The target is a protein from Actinomycetes that contains an antitoxin Xre/MbcA/ParS-like toxin-binding domain. Its binding site is mostly helical, mixing small and nonpolar side chains with charged ones.

Target sequence: MKPTARAKLETYTDPANHYSFRTYDRQSEVDAPLTAADVLSANLLSLKLGWRDAIPMFADGDGPEQRLRVALDAALEELRDAKAFESYESVEALEQAVVSLSAANAATEGVNNWTPVTVSKVLHRRRPQIVPLNDSIVRKFYDVTMEQSATLRASLWHDVRDNEDWLGPLASTTTTSDGRQLSLLRLADILIWMDGMSRN

The starting antibody Fv: VH: EVQLVESGGGLVQPGGSLRLSCAASGFTFIYYIDVWVRQAPGKGLEWVAFIFFGGAAKYYADTMKGRFTISRDNSKNTLYLQMNSLRAEDTAVYYCTRLDILTWIIYVWGQGTLVTVSS VL: DIQMTQSPSSLSASVGDRVTITCSASSSIYYLYWYQQKPGKSPKPWIYRTNNLESGVPSRFSGSGSGTDFTLTISSLQPEDFATYYCQHDNVFVFTFGQGTKVEIK

A model of the two together, with the target as the first chain:
Amino acid sequence: MKPTARAKLETYTDPANHYSFRTYDRQSEVDAPLTAADVLSANLLSLKLGWRDAIPMFADGDGPEQRLRVALDAALEELRDAKAFESYESVEALEQAVVSLSAANAATEGVNNWTPVTVSKVLHRRRPQIVPLNDSIVRKFYDVTMEQSATLRASLWHDVRDNEDWLGPLASTTTTSDGRQLSLLRLADILIWMDGMSRN
Amino acid sequence: EVQLVESGGGLVQPGGSLRLSCAASGFTFIYYIDVWVRQAPGKGLEWVAFIFFGGAAKYYADTMKGRFTISRDNSKNTLYLQMNSLRAEDTAVYYCTRLDILTWIIYVWGQGTLVTVSS
Amino acid sequence: DIQMTQSPSSLSASVGDRVTITCSASSSIYYLYWYQQKPGKSPKPWIYRTNNLESGVPSRFSGSGSGTDFTLTISSLQPEDFATYYCQHDNVFVFTFGQGTKVEIK
Repeated sequence: MKPTARAKLETYTDPANHYSFRTYDRQSEVDAPLTAADVLSANLLSLKLGWRDAIPMFADGDGPEQRLRVALDAALEELRDAKAFESYESVEALEQAVVSLSAANAATEGVNNWTPVTVSKVLHRRRPQIVPLNDSIVRKFYDVTMEQSATLRASLWHDVRDNEDWLGPLASTTTTSDGRQLSLLRLADILIWMDGMSRN
Repeated sequence: EVQLVESGGGLVQPGGSLRLSCAASGFTFIYYIDVWVRQAPGKGLEWVAFIFFGGAAKYYADTMKGRFTISRDNSKNTLYLQMNSLRAEDTAVYYCTRLDILTWIIYVWGQGTLVTVSS
Repeated sequence: DIQMTQSPSSLSASVGDRVTITCSASSSIYYLYWYQQKPGKSPKPWIYRTNNLESGVPSRFSGSGSGTDFTLTISSLQPEDFATYYCQHDNVFVFTFGQGTKVEIK
């Protein structure tokens, strides 16, 4: 993966190639609660959420959709000051830091079109330093299921830390459209995803 | 055995301040919200504030906003309620409670601590 | 905010009686919760999500309802059931309790 990593990153971030980097990899509001626009922006990573998946989340009420919205908002708040994914000293420390993400995944029970994939794509955009994307290509790379989010995180954590010496310099060459340095977690996701797309 | 134990209640003058503490023990379930609920003498139950298990996501009843602050110290398994600008209508038994976010029931209640606001 | 109105505010009943307590919401709600409180004690969780009994709650209790109208029923009242029962709703950001229904010895 390392020998082609720069080329993969350049391909993904080039606006001429029509990937979502310049539209998805930006934050509109760091401290605000989740909005319907935040939910629908996950579609930039190939989801098909409609207004029927977003509007009930923000309606008054006490149903499963509103309870999921609270869990997502709590996760945003609890993860506001999280350290970079790779900076946690152990998988156990990482898991403690992301308990609110696991709670949000559990809250998807009984909510149509909401899965750990959906949760990850909604929350990653707002917390890219700590929330891994639960993408099918990335899961295939690690041979894990959608429900094995902790195993996916552990696998990513080991790989990002073991490769930090070249991931770090590579990430520093790339700035998101809103002026942020690319996180090592997002870089790893892009590289694995581009590798899986090229093997198709 | 799971347990919540409140402390810090007492008599205070109007305009005064008081800090309630709640010690948690015996819990293994990690998907929870802690809720302060109060009950004025001879009256029903009223929520005050709640906080998620990580200590950052906090919510307040409208009548308590700006006067009360909920917090927790996870290293001590302790929940707090800082009450400022106290009024006579704040006189109540204050319960520390824990809610399971998977069922959304308040499944554990402390014994309560009495706060009396009187000149 | 949704208001919860319990009826009756109190009732007197004999051991063995069937007792029904109602809880009415000011607008449609999805889930309702019930708590039991004995004098001088803190409330106990009793029924969650409208009709699920908490662990240790006797099977003579049941919960039912939907929309705006909900009930707690005791099929055959026992001496240990004399207490105040509260219904509760939350819209996830606001918790609202009914005013309580006191069940007393006739």

H: and L: mark the antibody's heavy and light chains, each numbered sequentially rather than by an antibody scheme. Residues without a prefix belong to the target. All structures and binding effects here come from computation, not experiment.

At the outset, the heavy chain lies against V70, A74, E77 and E78, and against V99 to A103 on another helix. The light chain covers the loop at D62 and the helical stretch from P64 to V70. Each trial modifies the template, the best design so far.

What happens in trial 1, with H:F52->D in CDR-H2 and L:D90->N in CDR-L3?

Prediction: Affinity decreases sharply, and the template stays. H:F52 packs against V70 and A74, while L:D90 forms a salt bridge with R67. The variant has no reliable pose, but putting a charge on a nonpolar patch and neutralizing a salt bridge could each be costly.

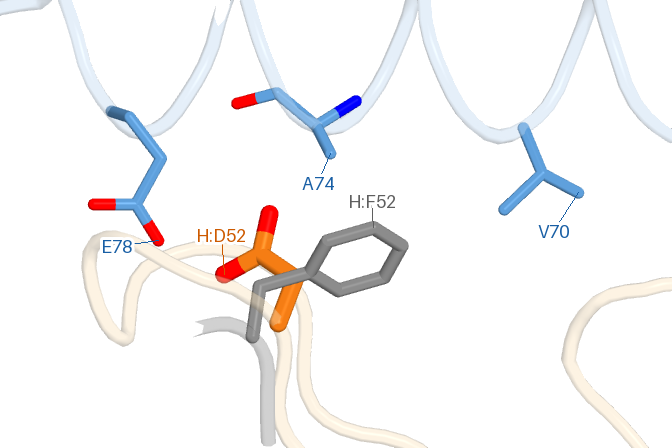
H:F52->D overlaid on the template's pose near V70, A74 and E78, with the old side chain gray, the new one orange and target residues blue. The close-ups each come from a single predicted structure, whose polar contacts are dashed; some don't hold up in repeat predictions, and the text doesn't count them.

How does trial 2 fare, with H:L102->I in CDR-H3 and L:I29->P in CDR-L1?

Prediction: Affinity decreases, so neither substitution is kept. The original residues only graze A106 and D62, respectively, and the variant cannot be placed confidently. Such marginal contacts do not explain the loss, although proline may distort CDR-L1.

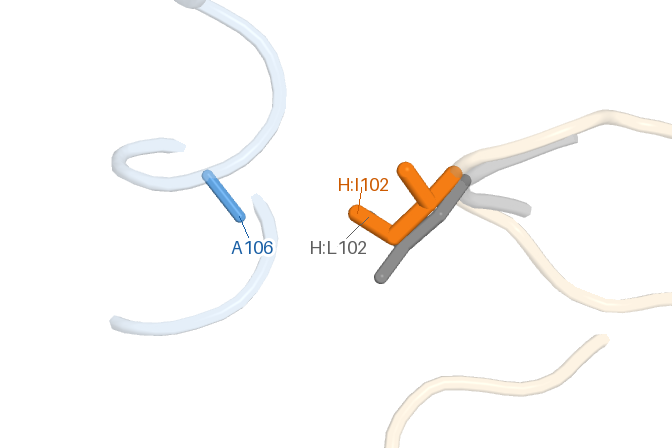
H:L102->I beside A106.

Trial 3 combines L:Y30->N in CDR-L1 with L:D90->P. What follows?

Prediction: A large decrease in affinity leaves the template in place. L:Y30 lies across D62, G63 and P64, and its backbone hydrogen-bonds to D62. Asparagine offers less packing surface, and proline cannot replace the salt bridge from L:D90 to R67. Either could matter, though the new pose is uncertain.

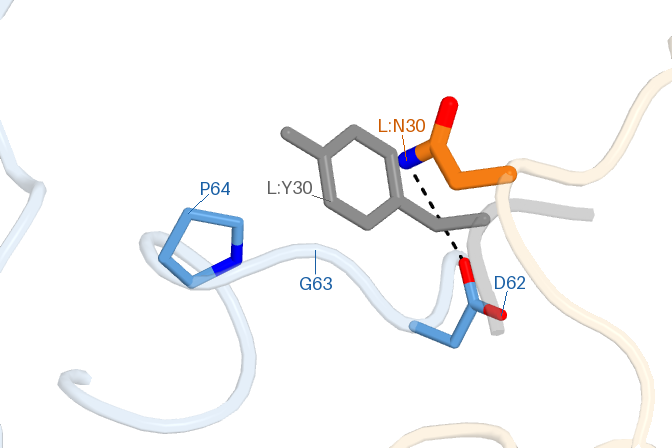
L:Y30->N near D62, G63 and P64.

What do H:G55->Y in CDR-H2 and L:Y30->V do in trial 4?

Prediction: Affinity falls steeply, and both are dropped. The backbone of H:G55 hydrogen-bonds to E78, an arrangement that a bulky side chain might disturb. Valine, meanwhile, would probably cover less of D62 to P64 than the tyrosine ring does. No dependable pose emerges to test either idea.

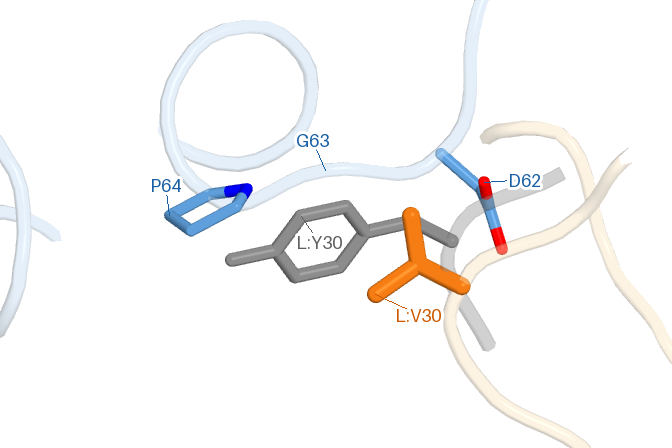
L:Y30->V near D62, G63 and P64.

Trial 5 makes H:F53->W and H:G55->N, both in CDR-H2. How does affinity respond?

Prediction: It decreases greatly, and the template is unchanged. H:F53 rests on V99, S100 and A103, where tryptophan may be too large. Replacing H:G55 could again upset the backbone bond to E78. The variant's placement is unresolved, so both explanations are tentative.

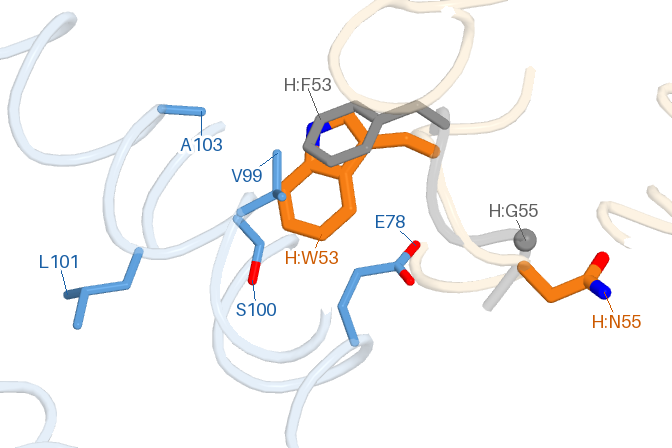
H:F53->W and H:G55->N overlaid on the template's pose, with E78, V99, S100 and A103.

What comes of H:F53->Q together with L:N91->K, in CDR-L3, in trial 6?

Prediction: Affinity increases greatly, and this variant becomes the template. H:Q53 keeps the contact with V99 and adds a hydrogen bond to S102, which phenylalanine's ring could not make. L:K91 packs against acidic D62, which the asparagine hardly reached. Nearby, H:F52 trades V70 for E78 and A103, and H:I101 gains S102. Better polar matching plausibly helps, but the substitutions' shares cannot be separated.

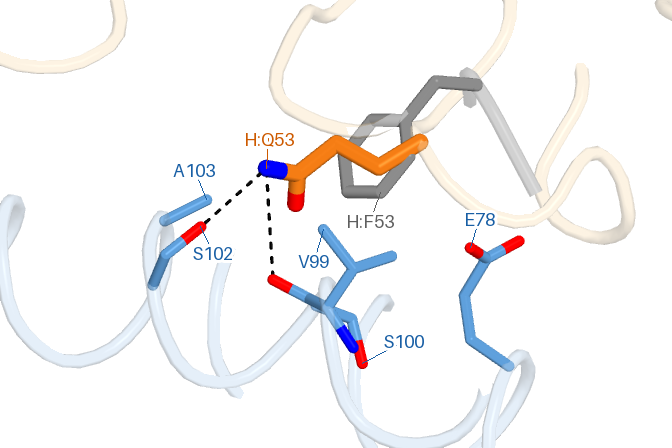
H:F53->Q with V99, S100, S102 and A103.

Trial 7 introduces H:Y31->R in CDR-H1 and L:V92->L in CDR-L3. What is the effect?

Prediction: Affinity drops substantially, and neither carries forward. H:Y31 packs on V99, whereas the arginine hydrogen-bonds to S102, and H:Q53 loses its own bond to that serine. H:I101 and H:L102 also leave A106. L:L92 retains V70 and adds Q66, so the new contacts apparently fail to repay those lost.

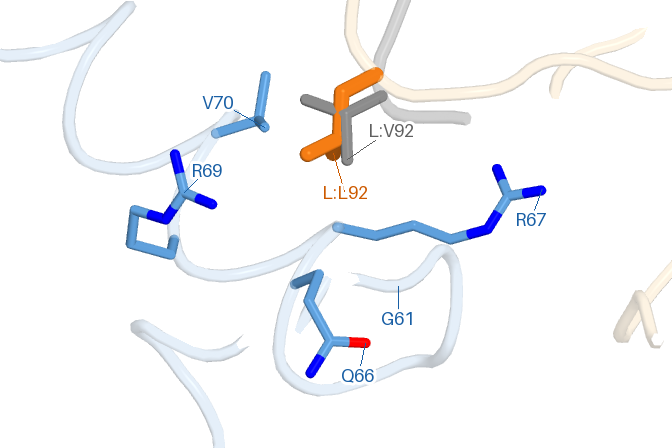
L:V92->L near Q66, R67 and V70.

In trial 8, what if H:Y31->R is paired with H:I33->W, also in CDR-H1?

Prediction: The decrease in affinity is large, and the template stands. H:R31 only brushes V99 and S102. The tryptophan packs on V70, whereas H:I33 had just a faint contact with A103. However, H:Q53 and H:I101 lose their contacts with S102, and H:F52 leaves A103. Both arginine variants give up the packing on V99, suggesting that a ring suits H:31 better, though neither tests it alone.

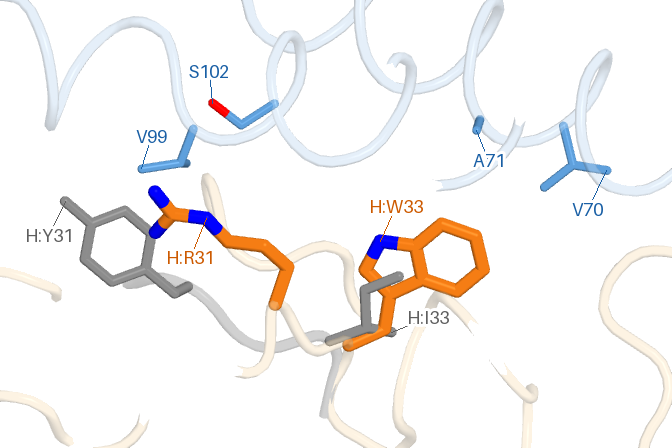
H:Y31->R and H:I33->W near V70, V99 and S102, with the old binder overlaid on the new pose.

Where do H:A57->Y in CDR-H2 and L:K91->T lead in trial 9?

Prediction: Affinity decreases markedly, so the pair is discarded. H:A57 touches A74 and bonds to E78 through its backbone. Tyrosine instead contacts P33, D73 and E77 and hydrogen-bonds to the backbone of A32, while L:T91 meets G61 in place of D62. The whole pose shifts, taking H:Y31 off V99, perhaps because the new ring cannot fit where alanine sat.

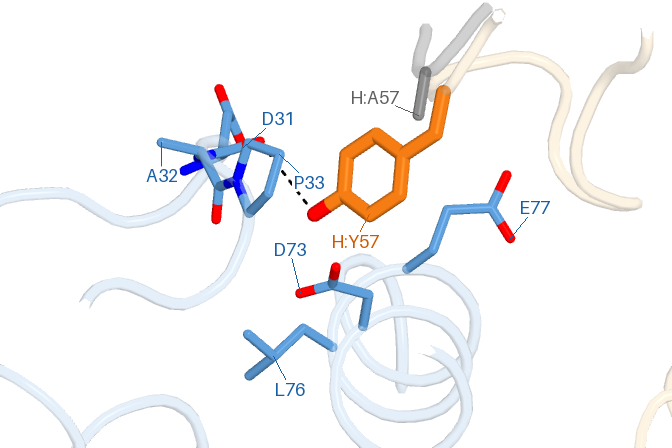
H:A57->Y near A32, P33, D73 and E77, with the old binder overlaid on the new pose.

Trial 10 alters CDR-H2 with H:F52->W and H:A56->R. What results?

Prediction: Affinity increases, and both enter the template. The larger ring of H:W52 keeps A74, E78 and A103, lets go of S100, and adds V70 and A71. The small alanines probably leave room for it. H:R56 preserves alanine's packing and backbone bond with E78 while reaching D81 for a salt bridge. Either change could account for the gain.

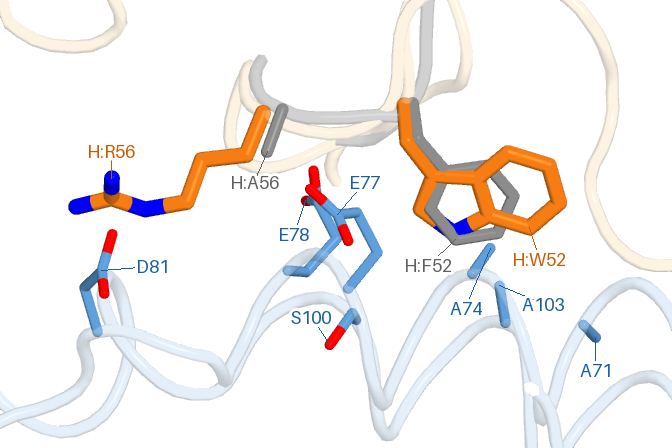
H:F52->W and H:A56->R with A71, A74, E78, D81 and A103.

What is expected from trial 11, with H:Q53->Y and, in CDR-L1, L:Y31->H?

Prediction: Affinity decreases considerably, and the template is retained. H:Y53 packs against Q96 and hydrogen-bonds to it, abandoning glutamine's partners V99 and S102. The smaller L:H31 scarcely reaches R67, whereas tyrosine lay against both P64 and R67. CDR-H3 also loses A106, and new CDR-H1 contacts with E95 seem not to compensate.

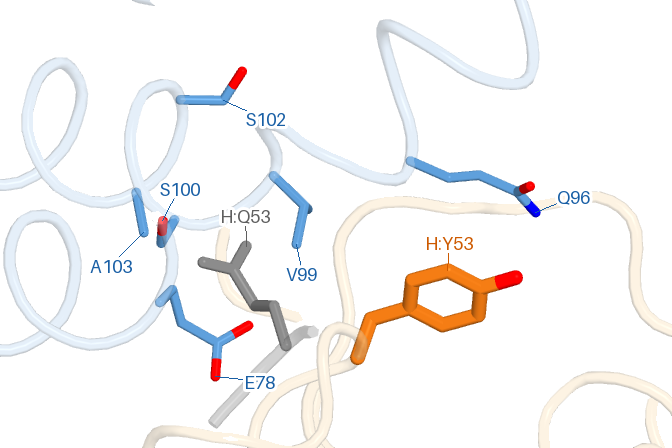
H:Q53->Y among Q96, V99 and S102.

How do H:Y59->L in CDR-H2 and L:I29->D perform in trial 12?

Prediction: Affinity suffers a large decrease, and both are set aside. H:Y59 only skims A74, as L:I29 does D62, and the variant has no trustworthy pose. These contacts explain little. Aspartate might repel D62, or the original residues might support their loops.

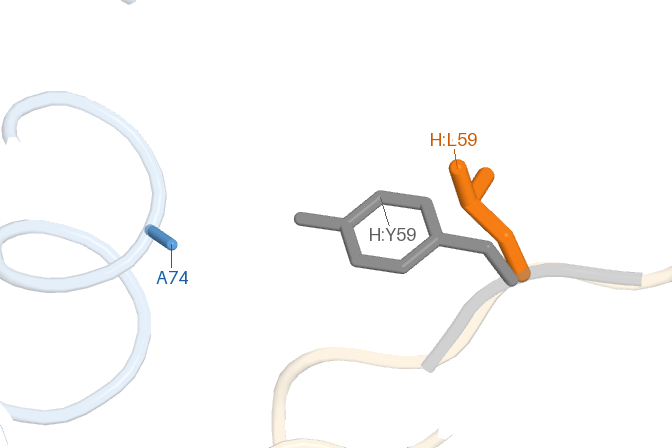
H:Y59->L overlaid on the template's pose near A74.

Trial 13 brings H:A57->V and, in CDR-L3, L:F93->Y. Which way does affinity move?

Prediction: It increases, making this the new template. H:V57 keeps the packing on E77 and E78 and the backbone bond to E78, and also reaches A74. Valine seems to fill a space that tyrosine would overfill. Its neighbor H:R56 gains a salt bridge and a hydrogen bond with E77. L:Y93 packs on V70 as phenylalanine did, so the visible gains lie mostly in CDR-H2, although neither substitution is isolated. L:K91 loses its contacts with D60 to D62, suggesting they are dispensable.

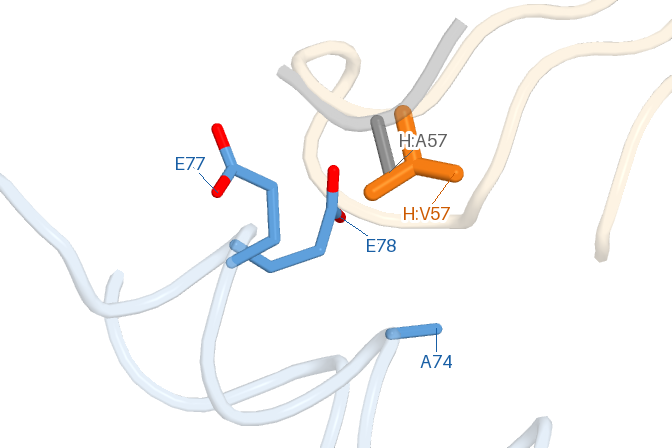
H:A57->V with A74, E77 and E78.

What happens when trial 14 applies H:Q53->H and H:R56->K?

Prediction: A steep decrease in affinity means both are rejected. Histidine still touches V99 but hydrogen-bonds to the backbone of S100 instead of to S102. Lysine keeps the salt bridge with D81 and the backbone bond to E78, but loses arginine's polar bonds to E77. Arginine's broad guanidinium group may be better at spanning these acids, even with positive R80 close by.

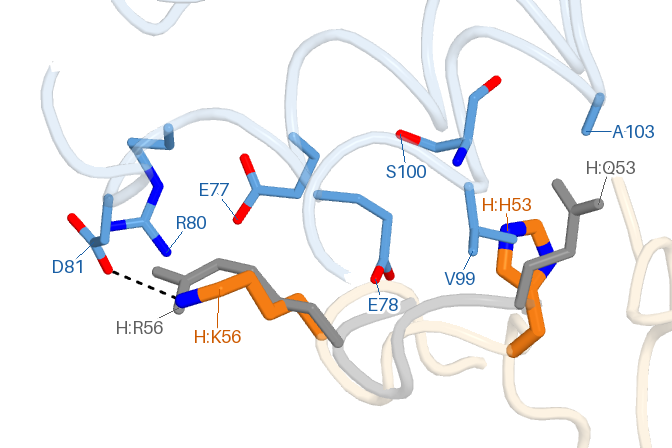
H:R56->K and H:Q53->H with E77, E78, D81, V99 and S100.

Trial 15 makes H:Y31->F and L:Y31->F. What does removing these hydroxyls do?

Prediction: Affinity is essentially unchanged, and the template keeps its tyrosines. H:F31 still packs on V99, while L:F31 retains R67 and adds P64. Unless opposing effects cancel, the rings appear to matter more than the hydroxyls.

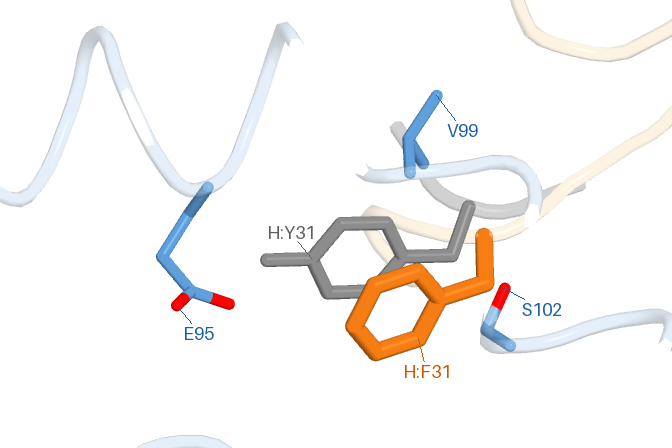
H:Y31->F near E95, V99 and S102.

What is the outcome of trial 16, with H:I30->K in CDR-H1 and L:D90->G?

Prediction: Affinity decreases strongly, and the template holds. H:I30 packs against Q96, whereas lysine finds no stable partner. L:G90 keeps the backbone hydrogen bond to R67 but has no carboxylate for the salt bridge. H:W52 also loses E78 and A103, and H:Q53 its bond to S102. Every replacement of L:D90 accompanies a large loss, which suggests its charge matters, though each comes with another substitution.

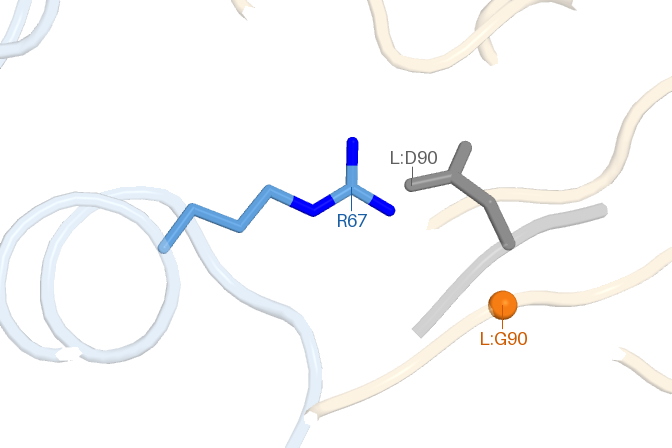
L:D90->G beside R67.

The best design is the template from trial 13, with a confidently modelled interface and far higher predicted affinity than the start. It carries H:F52->W, H:F53->Q, H:A56->R, H:A57->V, L:N91->K and L:F93->Y.

Final sequences: VH: EVQLVESGGGLVQPGGSLRLSCAASGFTFIYYIDVWVRQAPGKGLEWVAFIWQGGRVKYYADTMKGRFTISRDNSKNTLYLQMNSLRAEDTAVYYCTRLDILTWIIYVWGQGTLVTVSS VL: DIQMTQSPSSLSASVGDRVTITCSASSSIYYLYWYQQKPGKSPKPWIYRTNNLESGVPSRFSGSGSGTDFTLTISSLQPEDFATYYCQHDKVYVFTFGQGTKVEIK

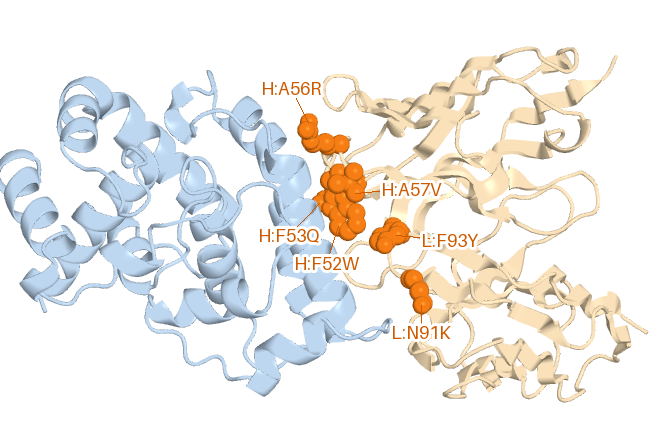
The final complex, with the target pale blue, the binder pale orange and side chains that differ from the start shown as orange spheres.

Against this target, the predictions favor an interface centered on CDR-H2. They favor a large aromatic at H:52 over A71, A74 and A103, glutamine at H:53 to bond with S102, arginine at H:56 between E77 and D81, and a compact nonpolar side chain at H:57. Glycine stays at H:55, where the loop's backbone bonds to E78. Around this core, the preferred designs keep rings at H:31 against V99, at L:30 over D62 to P64 and at L:31 against R67. They also keep aspartate at L:90 to pair with R67, and aliphatic side chains at H:30, H:101 and H:102 against the helix from Q96 to A106.

Because substitutions come in pairs, the warnings are inferences too. The predictions disfavor rings at H:53 or H:57, an acid at H:52, arginine at H:31, lysine at H:56, and replacing H:G55, L:I29, L:Y30 or L:D90. Above all, they disfavor new contacts gained at the expense of those to E78, V99, S102 and R67.